# Mutating a minibinder against an Actinomycetes polyketide cyclase

The surface covered by the binder had two parts: a strand at the target's N-terminus, offering backbone hydrogen bonds, and a largely nonpolar patch formed by a helix and the tryptophan-bearing loop before it. The target was a polyketide cyclase from Actinomycetes, possibly a single domain of it, and the binder was a 66-residue minibinder. All structures and binding outcomes here were computed, not measured.

Target sequence: MRFSMSRHISAPAEEVWVLLTDVGRWPEWGPSVTGAELYAPCLMAGSTGRVRTLPGITLPFTVTEFDAGRSWSWAVAGIRATGHAVVPEGEGCRLTFTVPWWAPAYLPVCAAALRRIAKITARPVSPP

Starting binder: GITFEFDLPDFGTSTTIHGIDNPEEFDSFVDMARALAESADPDSEAGRLYKEVADAAYDYKQSLNN

Modelled complex:
């Protein structure tokens, strides 16, 4: 049993994919992430790195699944963590986060992350 | 496996529960979500989210018994 939570994003899937895969940008949308380092040139299956969490704990991670432009999943400290997927939908995309069934406490974190990504990628309504 | 989809309109999201084939896992999830909703600040975003998820899952569980 797994849970997925999804939201329509009014931006192209490619734009959202950059936010999902650029580890330097994870703190912008991941409420539990304060920093990250990747030990590879880019995120791919088997990539390793470290993630800093609240309250400042640093944990190793491994990318366990990776489908370029579509989805990736990871394990943190050897424990299955979240899955992330983006697919085109209308003129934007649908962003989906997936969590294990035994981790319902993570659902608000996923909801906040989805909201933050929607805000980051929102089309500007004011002049540059 | 069995899936259950429901909306979270206050959060602009939809939720899918996948693989509802083990009633013990599902019952455990419903209990955990309700406990989290009861212990959280009901005016907080997390508390409102837990309540909506728990209520939807509980209602689905009840519908299977009818």
């Amino acid at each position: 049993m797994r849970f997925s939570m999804s939201r329509h994003i009014s931006a192209p899937a490619e734009e959202v994919w950059v936010l999902l895969t650029d580890v330097g940008r994870w703190p912008e949308w991941g409420p539990s992430v304060t920093g990250a380092e990747l030990y590879a040139p880019c995120l791919m299956a088997g990539s390793t790195g470290r993630v800093r969490t609240l309250p400042g704990i640093t944990l190793p991670f491994t990318v366990t699944e990776f489908d370029a432009g579509r989805s990736w999943s990871w394990a943190v400290a050897g424990i299955r963590a979240t899955g992330h997927a983006v697919v085109p939908e209308g003129e934007g995309c649908r962003l989906t986060f997936t969590v294990p069934w035994w981790a319902p406490a993570y659902l608000p974190v996923c909801a906040a992350a989805l909201r933050r990504i929607a805000k980051i990628t929102a089309r500007p309504v004011s002049p540059p | 496996g069995i899936t259950f989809e429901f909306d979270l309109p206050d959060f602009g999201t939809s939720t899918t529960i996948h693989g509802i084939d083990n009633p013990e896992e599902f019952d455990s999830f419903v209990d955990m979500a309700r406990a989290l909703a009861e212990s959280a600040d009901p005016d907080s975003e997390a508390g409102r989210l837990y309540k909506e998820v728990a209520d939807a899952a509980y209602d689905y569980k009840q519908s299977l018994n009818n």

The binder's second strand paired with target R2, S4 and S6. Its first helix lay over target M1, W101 and P104, and its second helix over target L107 and P108. All mutations were in the binder, and each mutant was made from and compared with the baseline, the best design up to that point.

## E25L

E25L rendered the binder less sticky toward the target in the prediction. The glutamate, in the first helix, had rested against target W101. With leucine, the complex could not be modelled reliably, so the new contacts were unknown. A greasier side chain beside a tryptophan was evidently not enough, and E25 stayed.

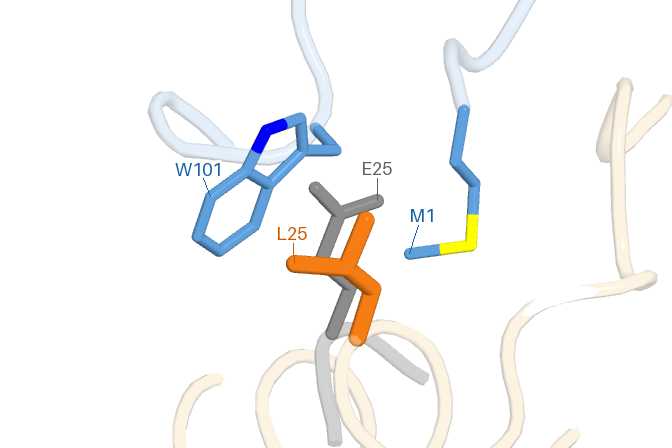
E25L near target M1 and W101, with the old side chain in gray, the new one in orange and target residues in blue. Each close-up shows one of several predicted models, with close polar atoms joined by dashes; the text counts only contacts that most of the models share.

## F26L+E45L

For the F26L+E45L mutant, predicted binding deteriorated sharply. F26 in the first helix had touched target M1, and E45 in the second had formed a salt bridge with target R115. No dependable binding geometry emerged. Losing either the aromatic ring or the charge could have been responsible, and neither mutation was kept.

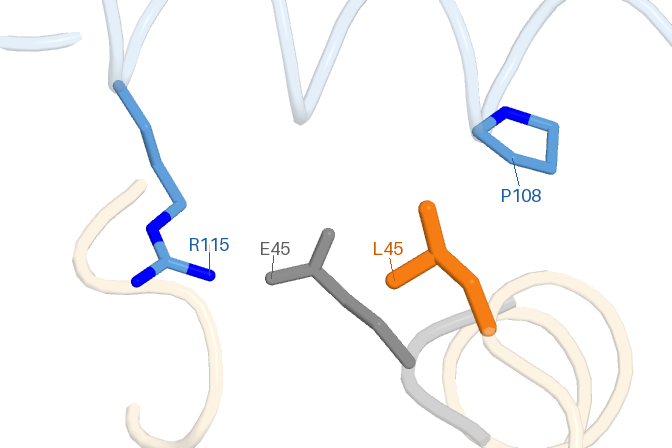
E45L with target P108 and R115.

## F29L

Carrying F29L, the binder was predicted to bind worse than the baseline. From the first helix, F29 had reached target M1, F3, P104 and L107, bridging the two parts of the site. The mutant's placement was uncertain, but the smaller leucine plausibly could not span the same gap. F29 was retained.

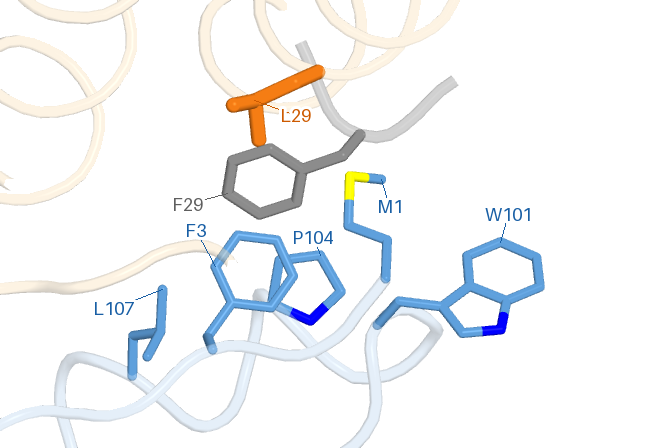
F29L among target M1, F3, W101, P104 and L107.

## L36H

Set against L36H, the baseline was by far the better predicted binder. L36, late in the first helix, had covered target P104 and A105, whose side chains offer no hydrogen-bonding partners. The mutant gave no trustworthy model of the complex. A polar imidazole probably suited that surface poorly, and leucine stayed.

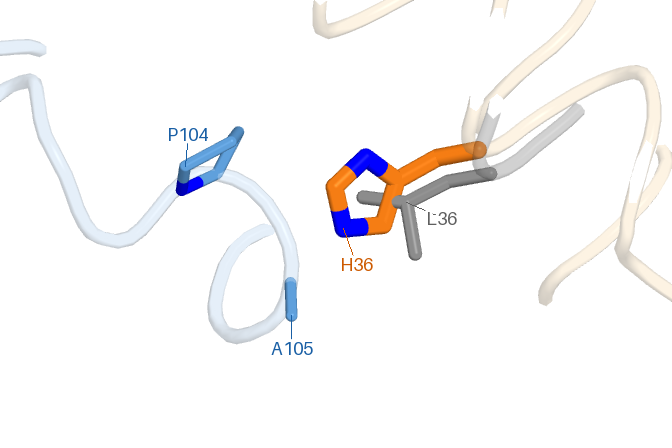
L36H beside target P104 and A105.

## E25I+L36Q

With E25I+L36Q, the binder bound the target less readily in the calculation. I25 kept the contact with target W101 and added target M1, whereas Q36 held target P104 but lost A105. Binder Y50 gained target L107 but lost its hydrogen bond to the target A105 backbone, and binder T13 and F29 left target M5 and P104, respectively. Both positions had already proved sensitive, so neither mutation could be singled out. The pair was dropped.

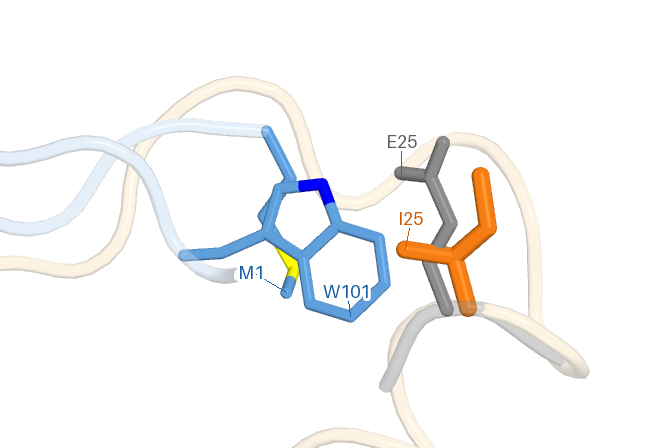
E25I with target M1 and W101.

## A33V+E45D

The effect of A33V+E45D on predicted binding was favorable. A33, in the first helix, had made no lasting contact, while the larger valine reached target P104. The shorter D45 preserved the salt bridge to target R115. Binder F29 gained target W101, although binder L36 and Y50 stopped resting against target A105.

Extra nonpolar cover for the proline was a plausible explanation, but the mutations were not tested separately. Both entered the baseline.

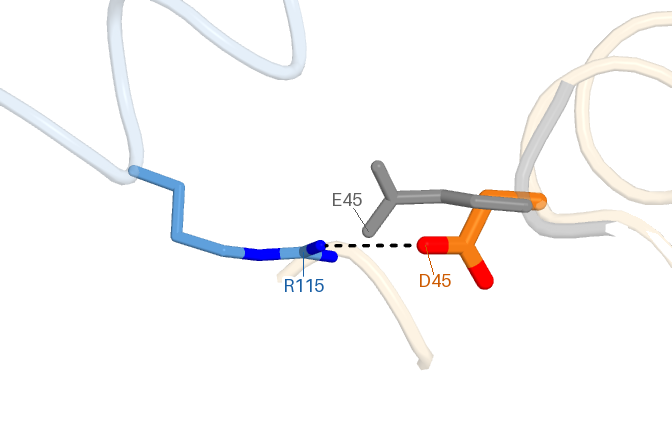
E45D with target R115.

## S14A+L49E

S14A+L49E left the binder far less sticky toward the target, by prediction. S14 had paired with target S6 through its backbone, and L49 in the second helix had lain against target M5, L107 and P108. The mutant could not be placed with confidence. Alanine can still make backbone hydrogen bonds, so a charge in that oily patch seemed the likelier cause, though this was not isolated. Both mutations were discarded.

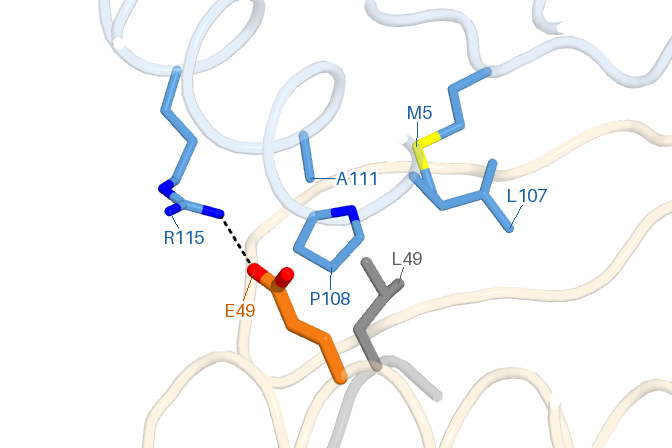
L49E with target M5, L107, P108, A111 and R115.

## S28R

For the S28R mutant, predicted binding persisted essentially unchanged. The serine, in the first helix, had only grazed target W101, and arginine settled against it. Arginine often lies well along an aromatic ring, but the fuller contact brought no clear advantage here. The baseline kept S28.

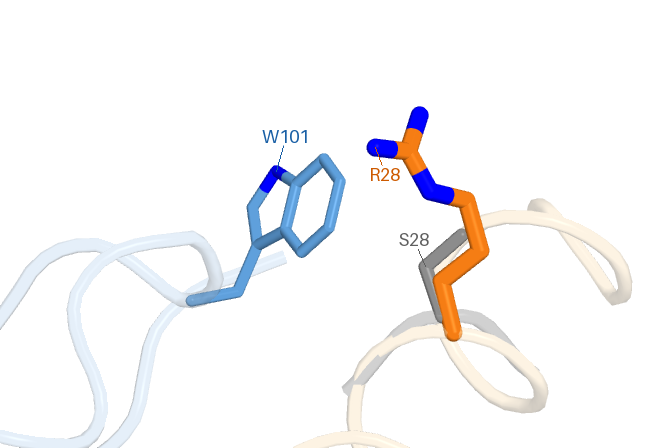
S28R beside target W101.

## Y50A

Carrying Y50A, the binder was expected to bind worse than the baseline. The tyrosine, in the second helix, had covered target L107 and P108, and alanine made no sustained contact with the target. Binder S14 also lost a hydrogen bond to target S6. Removing the ring probably left part of the target helix uncovered, and Y50 stayed.

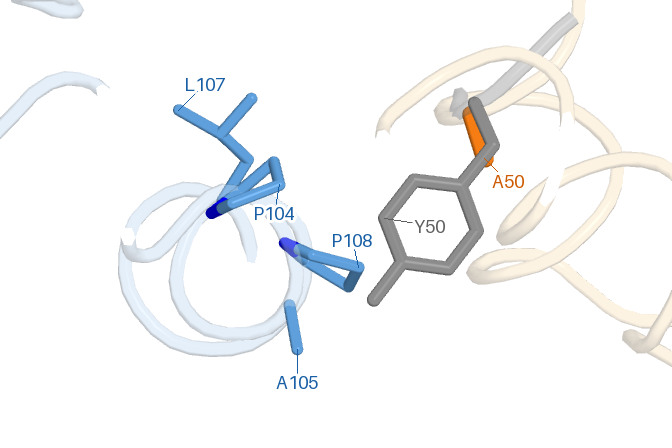
Y50A with target P104, A105, L107 and P108.

## T15V

With T15V in place, the baseline was outperformed as a predicted binder. This strand residue switched its contact from target F3 to target M5. Binder T13 also reached target M5, and binder H18 met target F3 as binder F6 and I17 left it.

Valine retains threonine's strand-friendly branched shape while replacing the hydroxyl with a methyl group, which likely suited these nonpolar neighbors. T15V was carried forward.

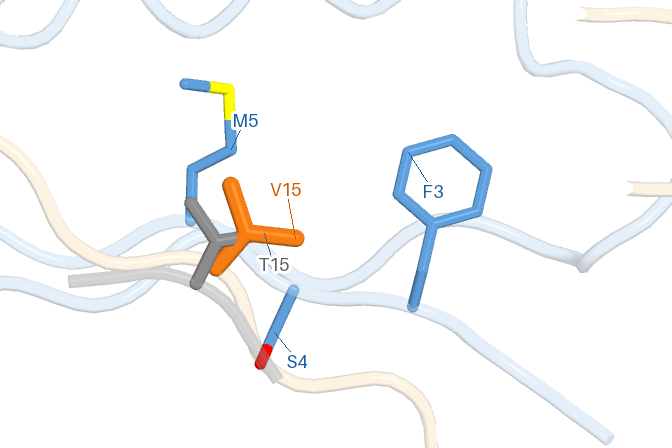
T15V beside target F3, S4 and M5.

## T13V

Given T13V, the binder bound the target more readily in the model. Both threonine and valine touched target M5, from the same face of the strand as V15. Binder L49 regained contact with that methionine, while binder S14 lost a side-chain hydrogen bond to target S6. The gain probably came from a more uniformly nonpolar setting for target M5, and T13V joined the baseline.

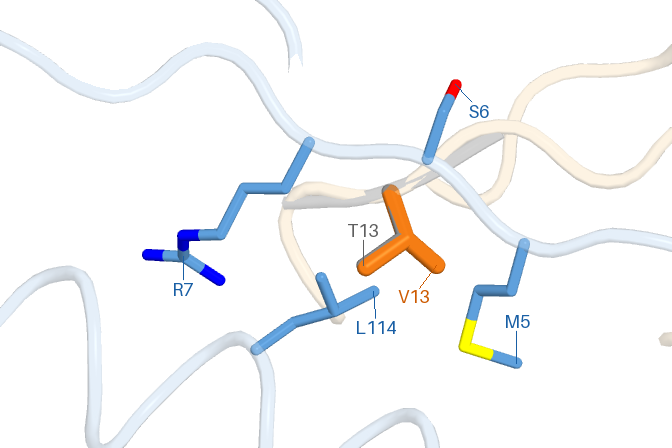
T13V with target M5, S6, R7 and L114.

## L36N

The effect of L36N on computed binding was detrimental. Leucine had covered target P104 and A105, but asparagine only brushed the proline. The hydrogen bond from binder Y50 moved from the backbone of target A105 to that of P104. Binder F29 lost target P104, and binder L49 lost target M5. Together with the histidine and glutamine mutants, this suggested that position 36 needed a nonpolar side chain. L36 remained.

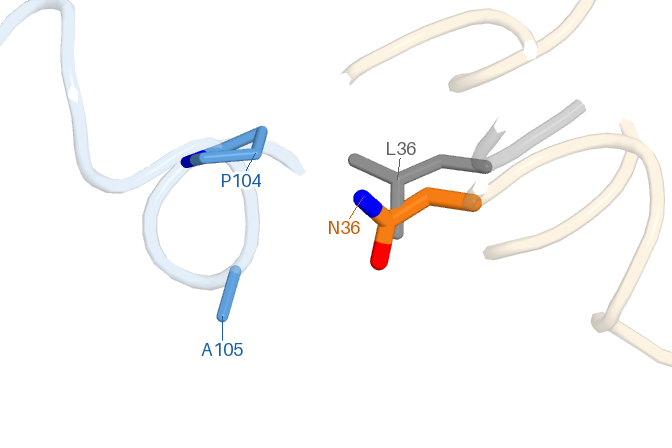
L36N beside target P104 and A105.

## S14T

S14T made the binder neither more nor less sticky in the prediction. Threonine kept serine's backbone pairing with target S6. Because that interaction runs through the main chain, an extra methyl group presumably mattered little. The baseline was unchanged.

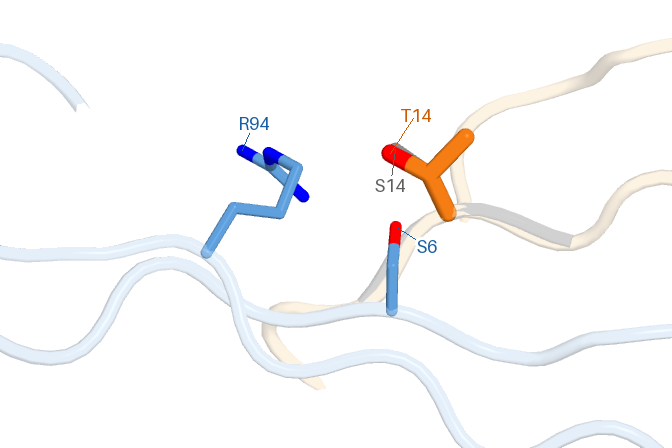
S14T with target S6 and R94.

## F29E

For the F29E mutant, modelled binding deteriorated. Glutamate still touched target M1, F3 and W101 but lost the phenylalanine's contact with target P104. Nearby, binder E25 lost its hydrogen bonds to target W101 and the target M1 backbone. New contacts along the binder strand did not compensate. With leucine also unfavorable, the position appeared to need a large ring as well as nonpolar character, and F29 stayed.

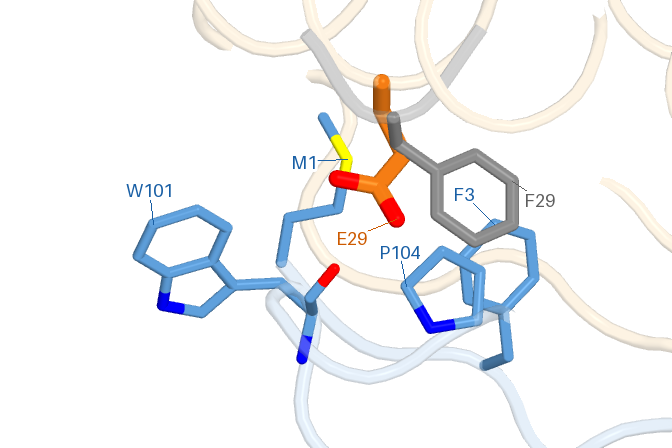
F29E among target M1, F3, W101 and P104.

## V53I

Carrying V53I, the binder fell behind the baseline in predicted binding. Valine, in the second helix, had touched target L107, whereas isoleucine met target F3 instead. Binder V15 and I17 also gained target F3, but binder H18, S28 and F29 lost target F3, W101 and P104, respectively. The added bulk may have shifted a close fit, although the mixed changes gave no clear cause. V53 was retained.

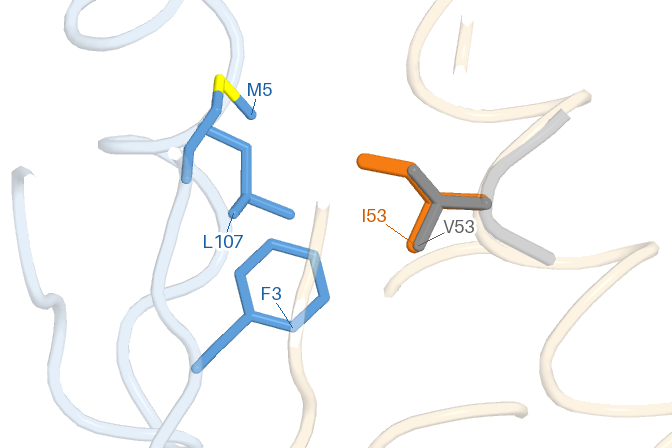
V53I with target F3, M5 and L107.

## G19D

Once G19D was introduced, the baseline was surpassed in predicted binding. The glycine, in the loop after the pairing strand, had scarcely reached target M1. Aspartate formed a salt bridge with target R2, adding a complementary charge where there had been no side chain. That probably outweighed the loss of the hydrogen bond between binder E25 and target W101. G19D was carried forward.

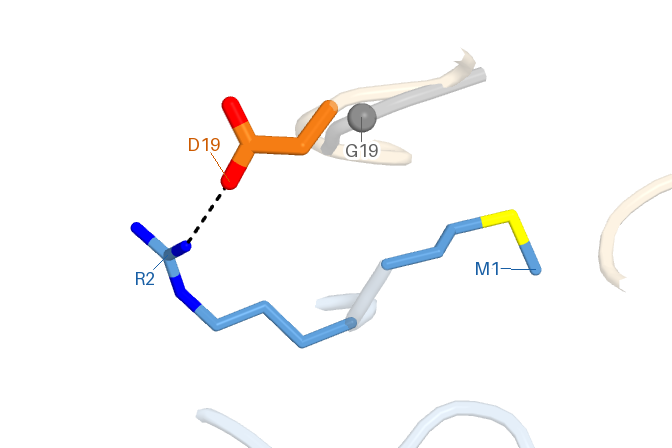
G19D beside target M1 and R2.

## T16F+L49F

With T16F+L49F, the binder was predicted to bind much less readily. F16 kept the backbone pairing with target S4, and F49 added target A111 to the leucine's contacts with target M5, L107 and P108. However, binder E25 came away from target M1, and binder Y50 from target L107. Either ring might have strained the fit or the binder's fold, but the contacts did not explain so large a drop. Neither mutation was kept.

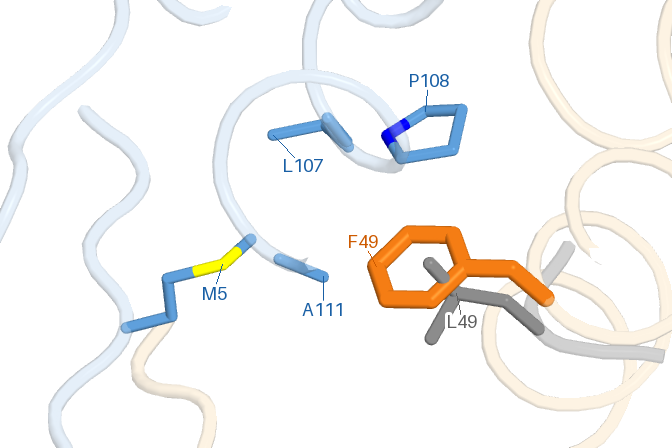
L49F with target M5, L107, P108 and A111.

## T16M+H18T

The predicted effect of T16M+H18T was detrimental. Both strand positions kept their backbone pairing, and M16 added a hydrogen bond to target S4. T18, however, lacked the histidine's side-chain contacts with target R2 and F3 and its hydrogen bond to target S4. Binder V15 also moved from target M5 to F3. Losing the imidazole was a plausible cause, though T16M could have contributed, and the baseline stood.

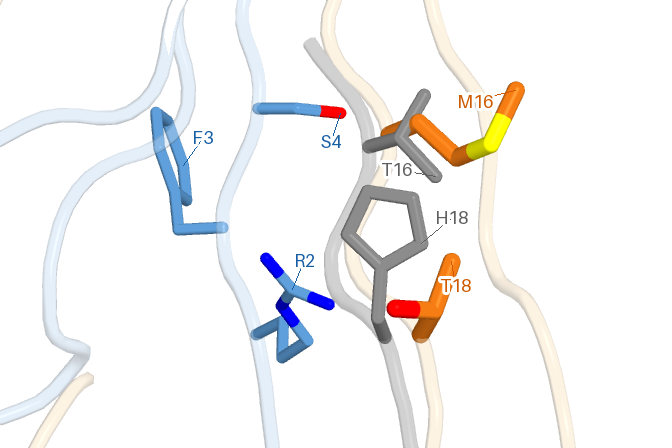
T16M+H18T with target R2, F3 and S4.

## S14T in the D19 background

S14T again rendered the binder no more or less sticky in the calculation. The backbone pairing with target S6 was preserved, supporting the view that either small hydroxyl side chain served here. S14 stayed.

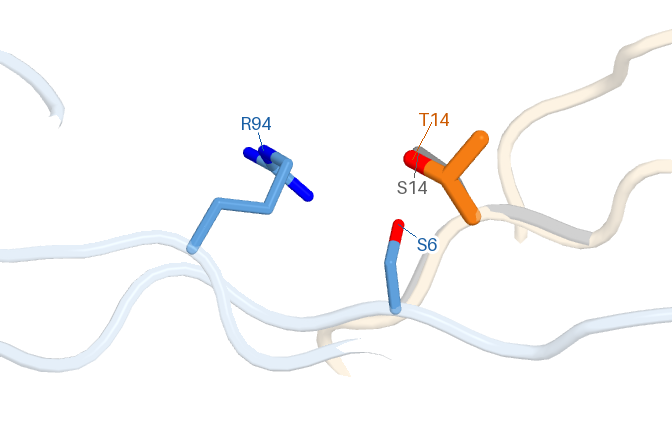
S14T near target S6 and R94.

## The resulting design

The best design carried T13V+T15V+G19D+A33V+E45D. It was predicted to bind far better than the starting binder, and its interface was modelled with confidence.

Final binder: GITFEFDLPDFGVSVTIHDIDNPEEFDSFVDMVRALAESADPDSDAGRLYKEVADAAYDYKQSLNN

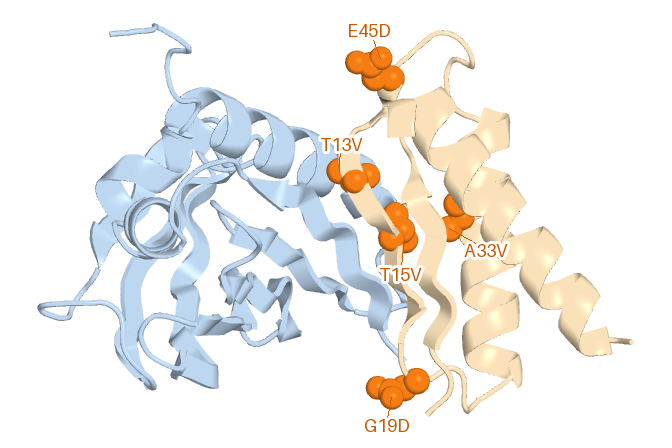
The whole final complex, with the target in pale blue, the binder in pale orange and side chains that differ from the start as orange spheres.

## What this target wants from a binder

Along the target's N-terminal strand, the predictions favored backbone pairing from binder positions 14, 16 and 18 to target S6, S4 and R2. They preferred valine to threonine at binder positions 13 and 15, against target M5, and aspartate at 19, opposite target R2. Histidine at 18 appeared worth keeping for its side-chain contacts, while position 14 accepted serine or threonine.

Over the nonpolar patch, they favored closely fitted binder side chains: F29 between target M1, F3 and P104, L36 over target P104 and A105, Y50 over target L107 and P108, and V53 against target L107. Binder L49 and F26 belonged to this layer too, though they were changed only in double mutants. Binder V33 and D45 helped as a pair, but only the valine's contact with target P104 persisted in the final model. At the rim, glutamate suited binder position 25, where it hydrogen-bonded to the target M1 backbone.

The predictions argued against polar residues at binder position 36, a charge at 29 and probably at 49, and smaller side chains at 29 or 50. Added bulk was no general remedy: isoleucine at 53 and the paired phenylalanines at 16 and 49 lowered predicted binding, and arginine at 28 added contact without improving it.